Changing a Minibinder Against an SseB N-terminal Domain Protein

The target is an SseB protein N-terminal domain-containing protein, and the binder is a minibinder of 83 residues. Each trial makes one or more changes to the parent sequence, which is the best design so far. A change is carried forward only if the calculation prefers the new design. The structures and the outcomes are both computed from models of target and binder together; nothing here is measured.

Target sequence: MTETPETNHPEWCVPPLCDAEVPALPALGGAHRGEPRRLVLALSDGDAMLVVAQLQQPAGEASPQLAVQVAGGRLVLVPVDQVQMMVDHLAPLLGLTLTAAA
Starting design, the first parent sequence: SKKEVEELFIKVKKILKKAYKKVKSEKAKKIYEEAVELYKSFRDRITFEPALNDKSIAIIVSEFMRRFPKLIYRLFKEIEKQN

A model of the two together, with the target as the first chain:
Amino acid sequence: MTETPETNHPEWCVPPLCDAEVPALPALGGAHRGEPRRLVLALSDGDAMLVVAQLQQPAGEASPQLAVQVAGGRLVLVPVDQVQMMVDHLAPLLGLTLTAAA
Amino acid sequence: SKKEVEELFIKVKKILKKAYKKVKSEKAKKIYEEAVELYKSFRDRITFEPALNDKSIAIIVSEFMRRFPKLIYRLFKEIEKQN
Repeated sequence: MTETPETNHPEWCVPPLCDAEVPALPALGGAHRGEPRRLVLALSDGDAMLVVAQLQQPAGEASPQLAVQVAGGRLVLVPVDQVQMMVDHLAPLLGLTLTAAA
Repeated sequence: SKKEVEELFIKVKKILKKAYKKVKSEKAKKIYEEAVELYKSFRDRITFEPALNDKSIAIIVSEFMRRFPKLIYRLFKEIEKQN
């Protein structure tokens, strides 16, 4: 049984939501967790679709991942490099060139 | 409210960290895991609730508070038996 060491939190980590330091006896421990972002998308048919996204980084992992839930469906975990790849491929469809934003 | 939920998260995490340091027996370990899984379920429901407002927060917290104190009581009773 391994105690979780004190860890440096990423700048995006929200302390009340973070559980990187909560030990779990199963293999997967806690994660750094950011502020959830809730987006209400107006669909072409007039319906609304809720998207909730949160940055997460499992304790001991080098890279964060994005947890995304669409319309209350299954939670999907996507490494941020894959999210970046998706954004890079989708932006040209809209005639956009994205630059890094703070 | 959101502030009250955040305070509850902090308190729950402190309880779990304290218990972890004392858990030794397999029975205590299983109860600890149940408590952690309940906490994780509560955390995810708050995080991803589609219509997060004071009403939905109260429902989610009520469901959590029905179970978590009982698990924690059982856990610390089992921890006492270890000595």

How does the starting design sit? Its first two helices and the loop after them do the modelled work. On helix 1, binder K2 forms a salt bridge with target E35, K17 forms another with target E21, and E6 and F9 rest against target P16 and L17. The K13 side chain hydrogen-bonds to the target backbone at P15, P16 and C18. On helix 2, Y32 reaches the backbone of target P23, while Y39 and R43 both engage target D19. Near the end of that helix, F48 covers a patch made of target V52, A67, Q69 and L75. The loop, with P50 and L52, lies by target L50 and R38.

Q: In the first trial, E to D at position 6 on helix 1 is joined by F to S at position 48 on helix 2. What happens?

A: The pair is strongly disfavored by the calculation, and the parent sequence stays. E6 had rested on target P16, and F48 on V52, A67, Q69 and L75. The new complex is not modelled confidently enough to read contacts at either position. A likely reason is that serine is too small and polar to replace a phenylalanine on that patch, though the trial cannot separate the two changes.

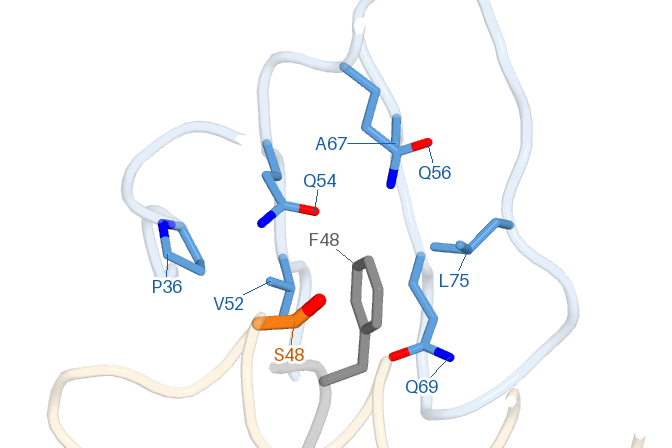
F to S at position 48, near target V52, A67, Q69 and L75; the old side chain is gray, the new one orange and the target's residues blue. Each close-up shows one of several predicted models, with close polar atoms joined by dashes; the text counts only contacts that most of the models share.

Q: Next come K to A at position 2, Y to F at position 39 and A to V at position 51, in the loop. Is the binder better off?

A: The predicted effect is neutral, so the parent sequence stays. A2 loses the salt bridge with target E35, and F39 loses the hydrogen bond to target D19, keeping only a slight touch. V51 just reaches target L50. Elsewhere, F9 and K13 gain contact with target P16, and R43 now bonds to the backbone of target L17. These gains may offset the losses.

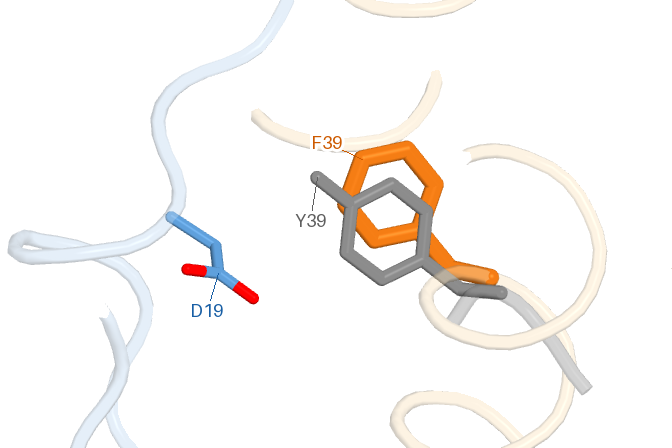
Y to F at position 39, beside target D19.

Q: Now helix 1 takes E to Y at position 6 and F to L at position 9, while helix 2 takes V to A at position 36. How does this fare?

A: This is expected to be a stronger binder, and all three changes enter the parent sequence. Y6 keeps target P16, adds L17 and hydrogen-bonds to E35. L9 touches P16 and L17 only lightly, and A36 gives up a slight contact with P23. K17 loses its salt bridge with target E21. Tyrosine probably suits position 6 because it offers both an aromatic ring and a polar hydroxyl, but the three changes are not tested apart.

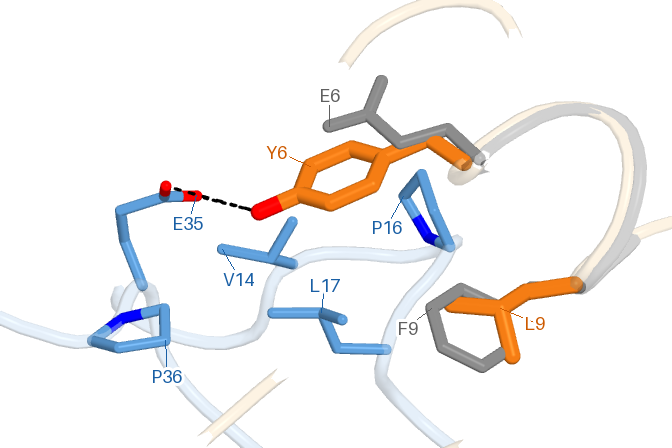
E to Y at position 6 and F to L at position 9, with target P16, L17 and E35.

Q: What if L becomes I at position 9, Y becomes D at position 39 and T becomes E at position 47, near the end of helix 2?

A: The calculation finds this strongly unfavorable, and the parent sequence stays. I9 touches the target much as L9 did. E47 even gains a salt bridge with target R33 and a hydrogen bond to Q54. D39, however, loses all steady contact with target D19. One plausible reason is that an acid at position 39 is poorly placed beside another acid.

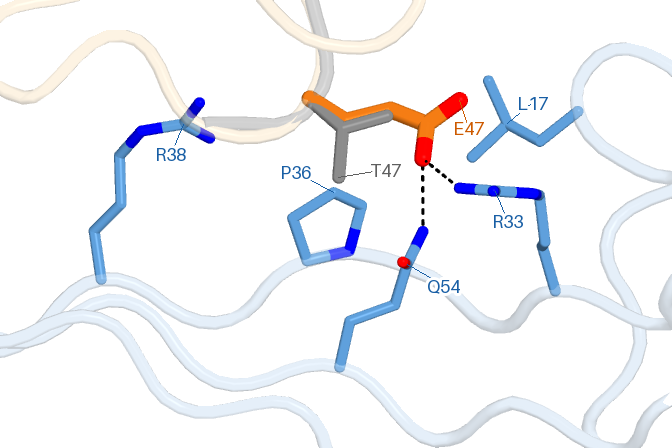
T to E at position 47, with target L17, R33, P36, R38 and Q54.

Q: Y to M at position 32, E to V at position 33 and P to E at position 50 are tried together. Does the balance shift?

A: It hardly moves, and the parent sequence stays. M32 loses the side-chain hydrogen bond to the backbone of target P23, and position 33 has no steady contact before or after. P50 had rested on target L50; E50 instead makes a bond from its own backbone to target R38. That bond may compensate for the one lost at position 32.

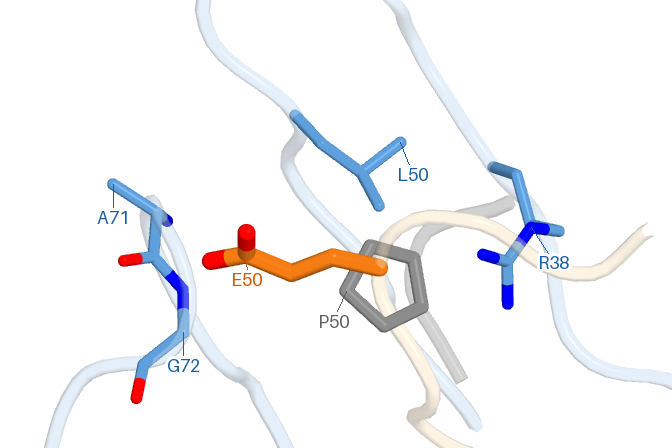
P to E at position 50, near target R38 and L50.

Q: P to E at position 50 returns, this time with E to A at position 49. Does the new partner matter?

A: Again the predicted result is about level with the parent sequence, which stays. A49 loses the backbone hydrogen bond to target R38 and only grazes L50. E50 lies lightly against R38 and L50. On contacts alone one might expect a loss, and the contacts do not explain why none is predicted.

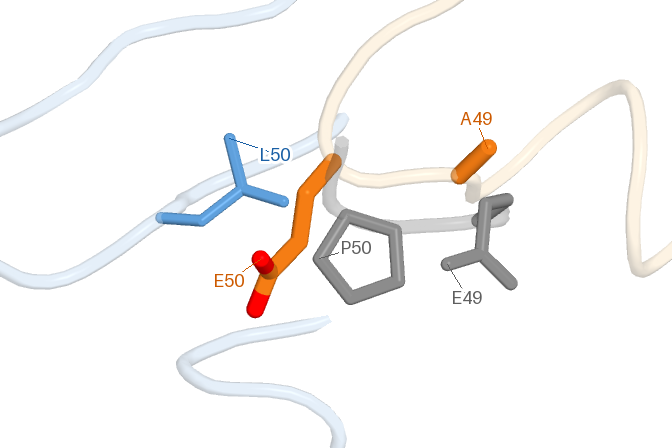
P to E at position 50 and E to A at position 49, by target L50.

Q: The next trial combines K to Y at position 17, A to G at position 36 and F to M at position 48. What is the verdict?

A: These changes are predicted to impair binding, so they are dropped. Y17 moves from target V22 to P23, and G36 makes only a slight contact with L28. M48 keeps target V52 and Q69 but loses Q54, A67 and L75. Both K13 and Y39 lose hydrogen bonds as well. Methionine lacks a ring, which may leave this patch less well covered.

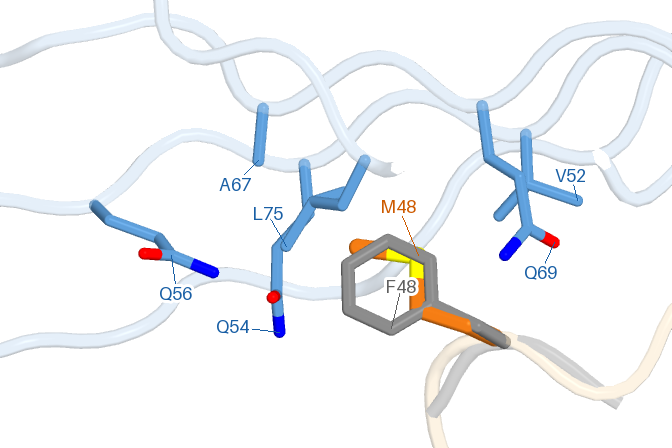
F to M at position 48, with target V52, Q54, A67, Q69 and L75.

Q: Helix 2 now takes Y to W at position 32, R to Y at position 43 and T to W at position 47. Can it hold these rings?

A: The result is computed to be far less favorable, and the parent sequence stays. The model is too uncertain to show where the three new side chains go. What they replace is clear: a bond to the backbone of target P23, a salt bridge with target D19, and contacts with target P36 and Q54. Tyrosine cannot replace the positive charge of R43, which may be part of the problem.

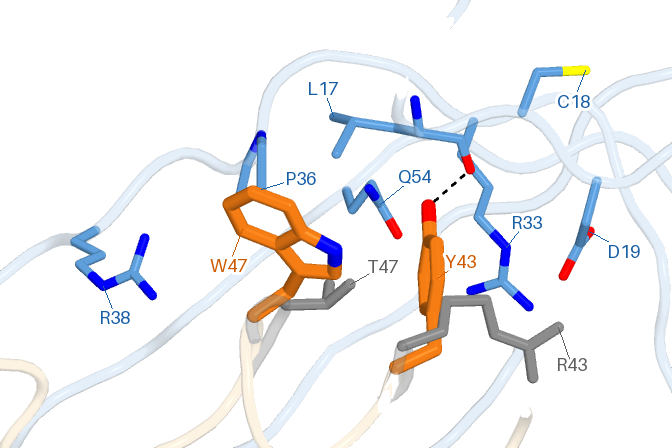
T to W at position 47 and R to Y at position 43, with target D19, R33, P36 and R38.

Q: Four changes come next: K to M at position 17, Y to F at position 20, F to W at position 48 and Q to E at position 82, on helix 3. Do they add up to anything?

A: No clear difference is predicted, and the parent sequence stays. W48 covers the same target residues as F48, and F20 keeps target P23. M17 meets E21 and V22, while position 82 touches nothing. L9 and R43 gain contacts, but K13 and Y39 lose hydrogen bonds, so gains and losses may cancel.

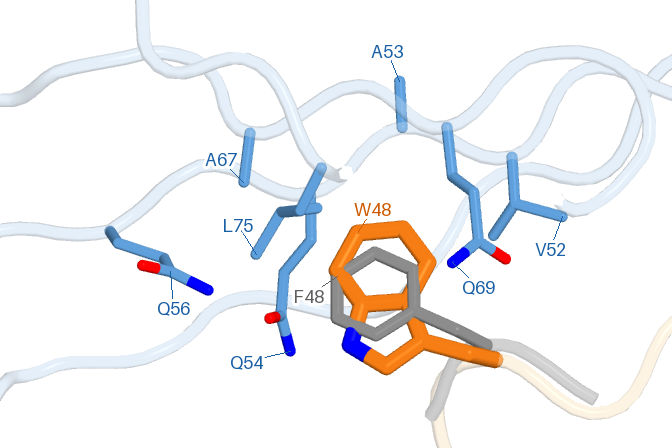
F to W at position 48, with target V52, Q54, A67, Q69 and L75.

Q: Back on helix 1, what do Y to M at position 6 and K to R at position 17 do?

A: Together they are disfavored by the calculation, and neither is kept. M6 still rests on target P16 and L17 but loses the hydrogen bond to E35. R17 gains a salt bridge with target E21, which evidently does not rescue the pair. Methionine has no hydroxyl with which to keep the E35 bond, and that probably counts against it.

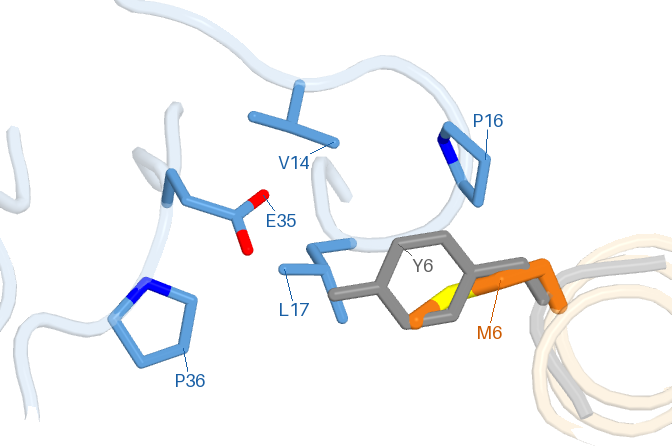
Y to M at position 6, with target P16, L17 and E35.

Q: F to W at position 48 is tried again, now with Y to W at position 39. Does the second tryptophan change the picture?

A: This pair is predicted to improve binding, and both changes join the parent sequence. W39 gives up the hydrogen bond to target D19 but touches both D19 and V22. W48 covers the same patch as before, and Y6 gains target V14. The larger rings probably offer more nonpolar surface. F to W at position 48 showed no clear gain in its earlier company, so the credit cannot be divided here.

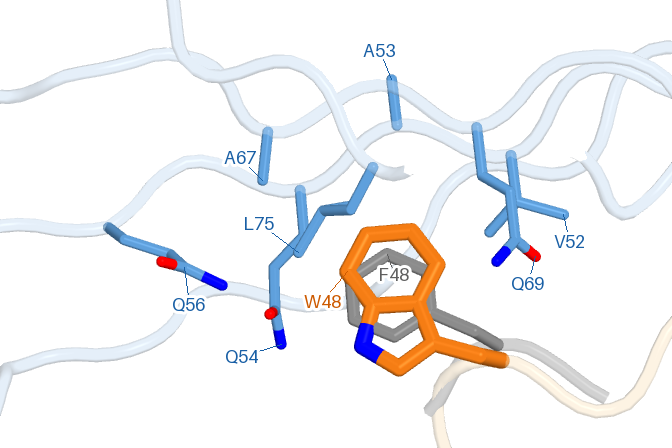
F to W at position 48, with target V52, Q54, A67, Q69 and L75.

Q: What follows from K to E at position 2, K to L at position 29, E to S at position 33 and E to M at position 37?

A: The set is expected to be a weaker binder, and the parent sequence stays. E2 replaces a salt bridge with a like charge near target E35, and repulsion there is a likely cost. L29 loses a slight contact with target L25. S33 gains a bond to the backbone of target A24, and M37 lightly touches L28.

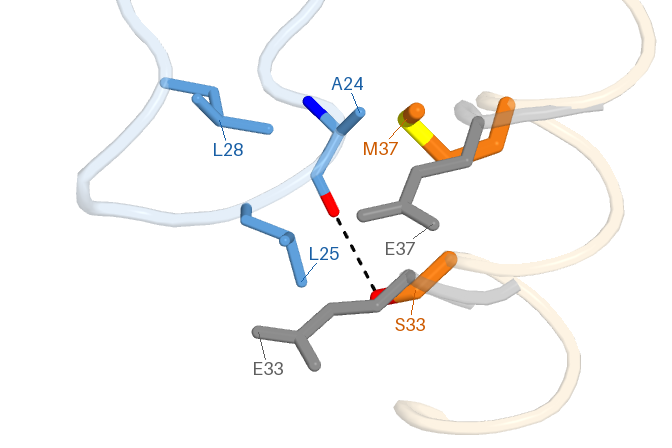
E to S at position 33 and E to M at position 37, with target A24, L25 and L28.

Q: K to H at position 2, R to I at position 43, T to D at position 47 and P to H at position 50 are made at once. Where does that lead?

A: To a large predicted loss; the parent sequence stays. H2 only grazes target E35. I43 keeps target L17 and R33 but loses the salt bridge with D19 and the bond to the L17 backbone. D47 gains a salt bridge with target R33, and H50 sits more firmly on L50. Isoleucine has no charge to offer D19, which may outweigh those gains.

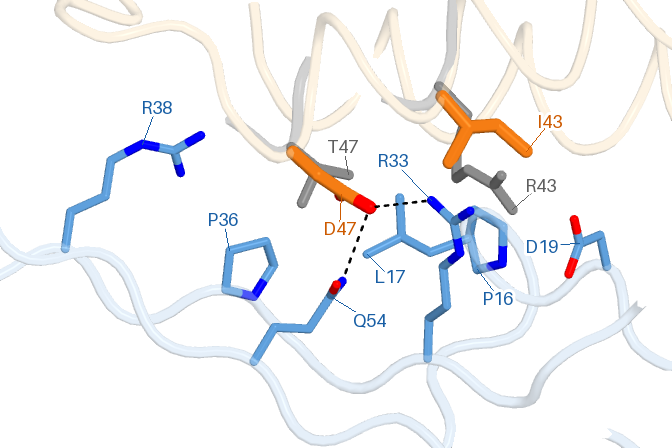
T to D at position 47 and R to I at position 43, with target L17, D19, R33 and P36.

Q: Consider K to D at position 13, E to M at position 49 and L to T at position 52. Does the interface tolerate them?

A: The calculation disfavors them heavily, and none is kept. D13 loses the side-chain bonds to the backbone of target P15 and C18. M49 loses its backbone bond to target R38, while T52 still rests on R38. A negative side chain at position 13 probably suits this region poorly, since target D19 and E21 are also acidic.

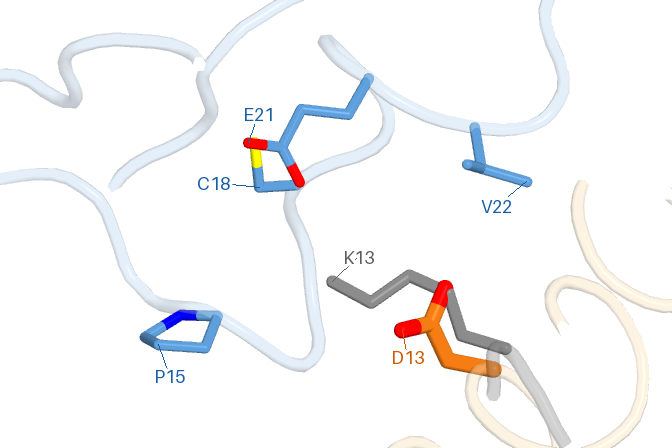
K to D at position 13, with target P15, C18, E21 and V22.

Q: Y to E at position 6 restores the starting residue there, and I to F at position 10 comes with it. What now?

A: The predicted effect is negative, so the parent sequence stays. E6 keeps target P16 but loses V14, L17 and the hydrogen bond to E35. F10 meets target P15 and P16 just as I10 did. The likely cost is the negative charge of E6 beside that of target E35.

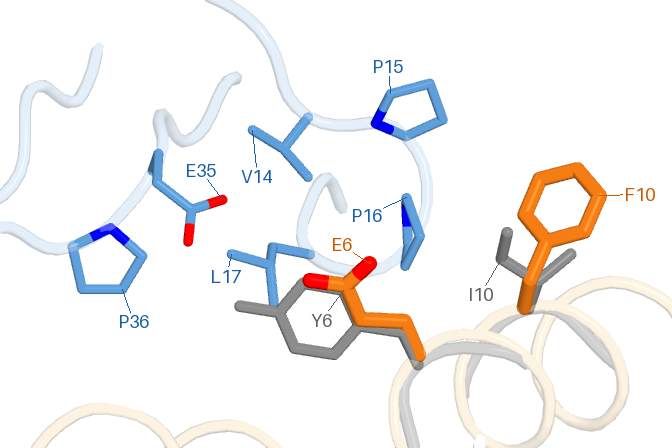
Y to E at position 6 and I to F at position 10, with target P15, P16, L17 and E35.

Q: Gentler swaps follow: L to V at position 9, I to L at position 10, I to V at position 46 and L to Q at position 52. Do they register?

A: Barely; the design is computed to be on a par with the parent sequence, which stays. Positions 9, 10 and 52 keep their target contacts, with P16, with P15 and P16, and with R38. V46 loses a backbone bond to R38. The swaps at 9 and 10 exchange one nonpolar side chain for another, which fits a flat result.

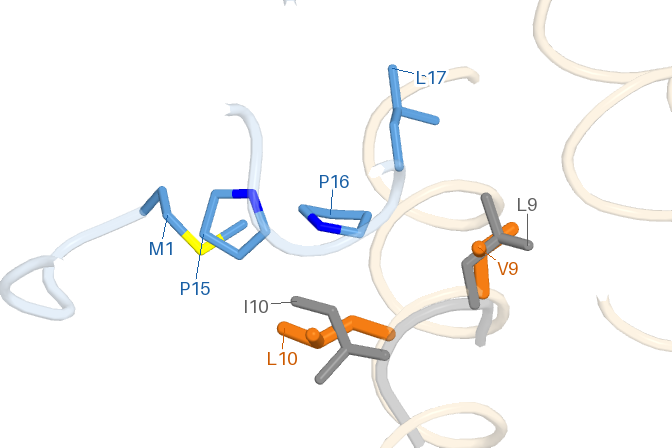
I to L at position 10 and L to V at position 9, with target P15, P16 and L17.

Q: Finally, I to L at position 10 returns with T to V at position 47, P to R at position 50 and Q to E at position 82. How does this set fare?

A: It is computed to be favorable, and all four changes are carried forward. V47 keeps target P36 and its backbone bond to R38, and adds L17. R50 also bonds to R38 through its backbone, while I46 loses such a bond. L10 keeps its contacts, and E82 touches nothing. Valine's nonpolar side chain probably suits L17 and P36, though the set is not taken apart.

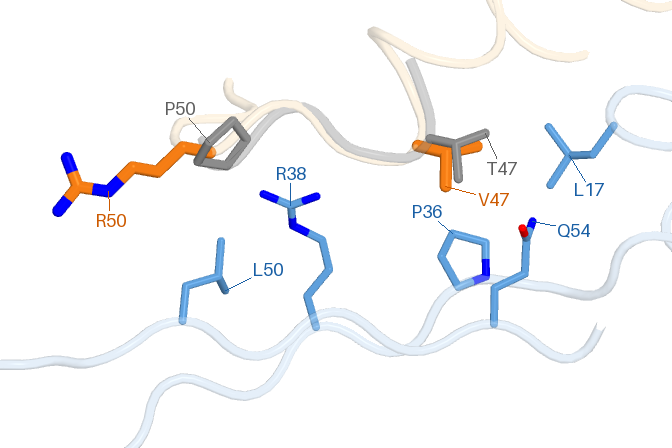
T to V at position 47 and P to R at position 50, with target L17, P36, R38 and L50.

The last parent sequence is the overall best, predicted to bind far better than the starting design.

Final design: SKKEVYELLLKVKKILKKAYKKVKSEKAKKIYEEAAELWKSFRDRIVWERALNDKSIAIIVSEFMRRFPKLIYRLFKEIEKEN

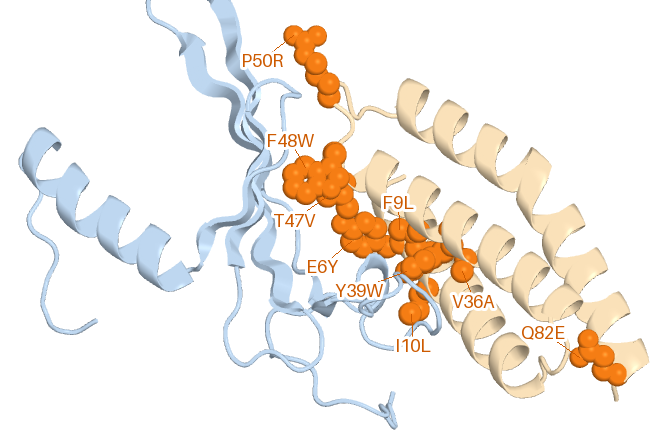
The whole final complex, with the target pale blue, the binder pale orange and the side chains that differ from the start shown as orange spheres.

What does this target want from a binder? Every trial combines changes, so these lessons are what the predictions favor, not proven rules. At position 6 they favor tyrosine, which meets target P16, L17 and E35; sets that put methionine or glutamate there fare worse. At position 48 they favor a large aromatic side chain over V52, Q54, A67, Q69 and L75, and sets with serine or methionine lose ground. Position 39 accepts aromatic residues, with tryptophan in the best design, while aspartate appears in a set that falls far behind.

Positive charge seems useful at positions 13 and 43, near the target's acidic D19 and E21; every set that removes it there does much worse. At position 2, lysine pairs with target E35. Alanine comes at no clear cost in one set, but glutamate is best avoided. Position 47 appears to want a small nonpolar side chain such as valine, since the sets with aspartate, glutamate or tryptophan all drop sharply, even when the acids gain a salt bridge with R33. Positions 9 and 10 call for nonpolar side chains against P15 and P16, with some freedom of shape. Position 50 looks tolerant, and arginine there is part of the best design. The broader caution is that one new salt bridge does not guarantee a better prediction if other contacts are lost.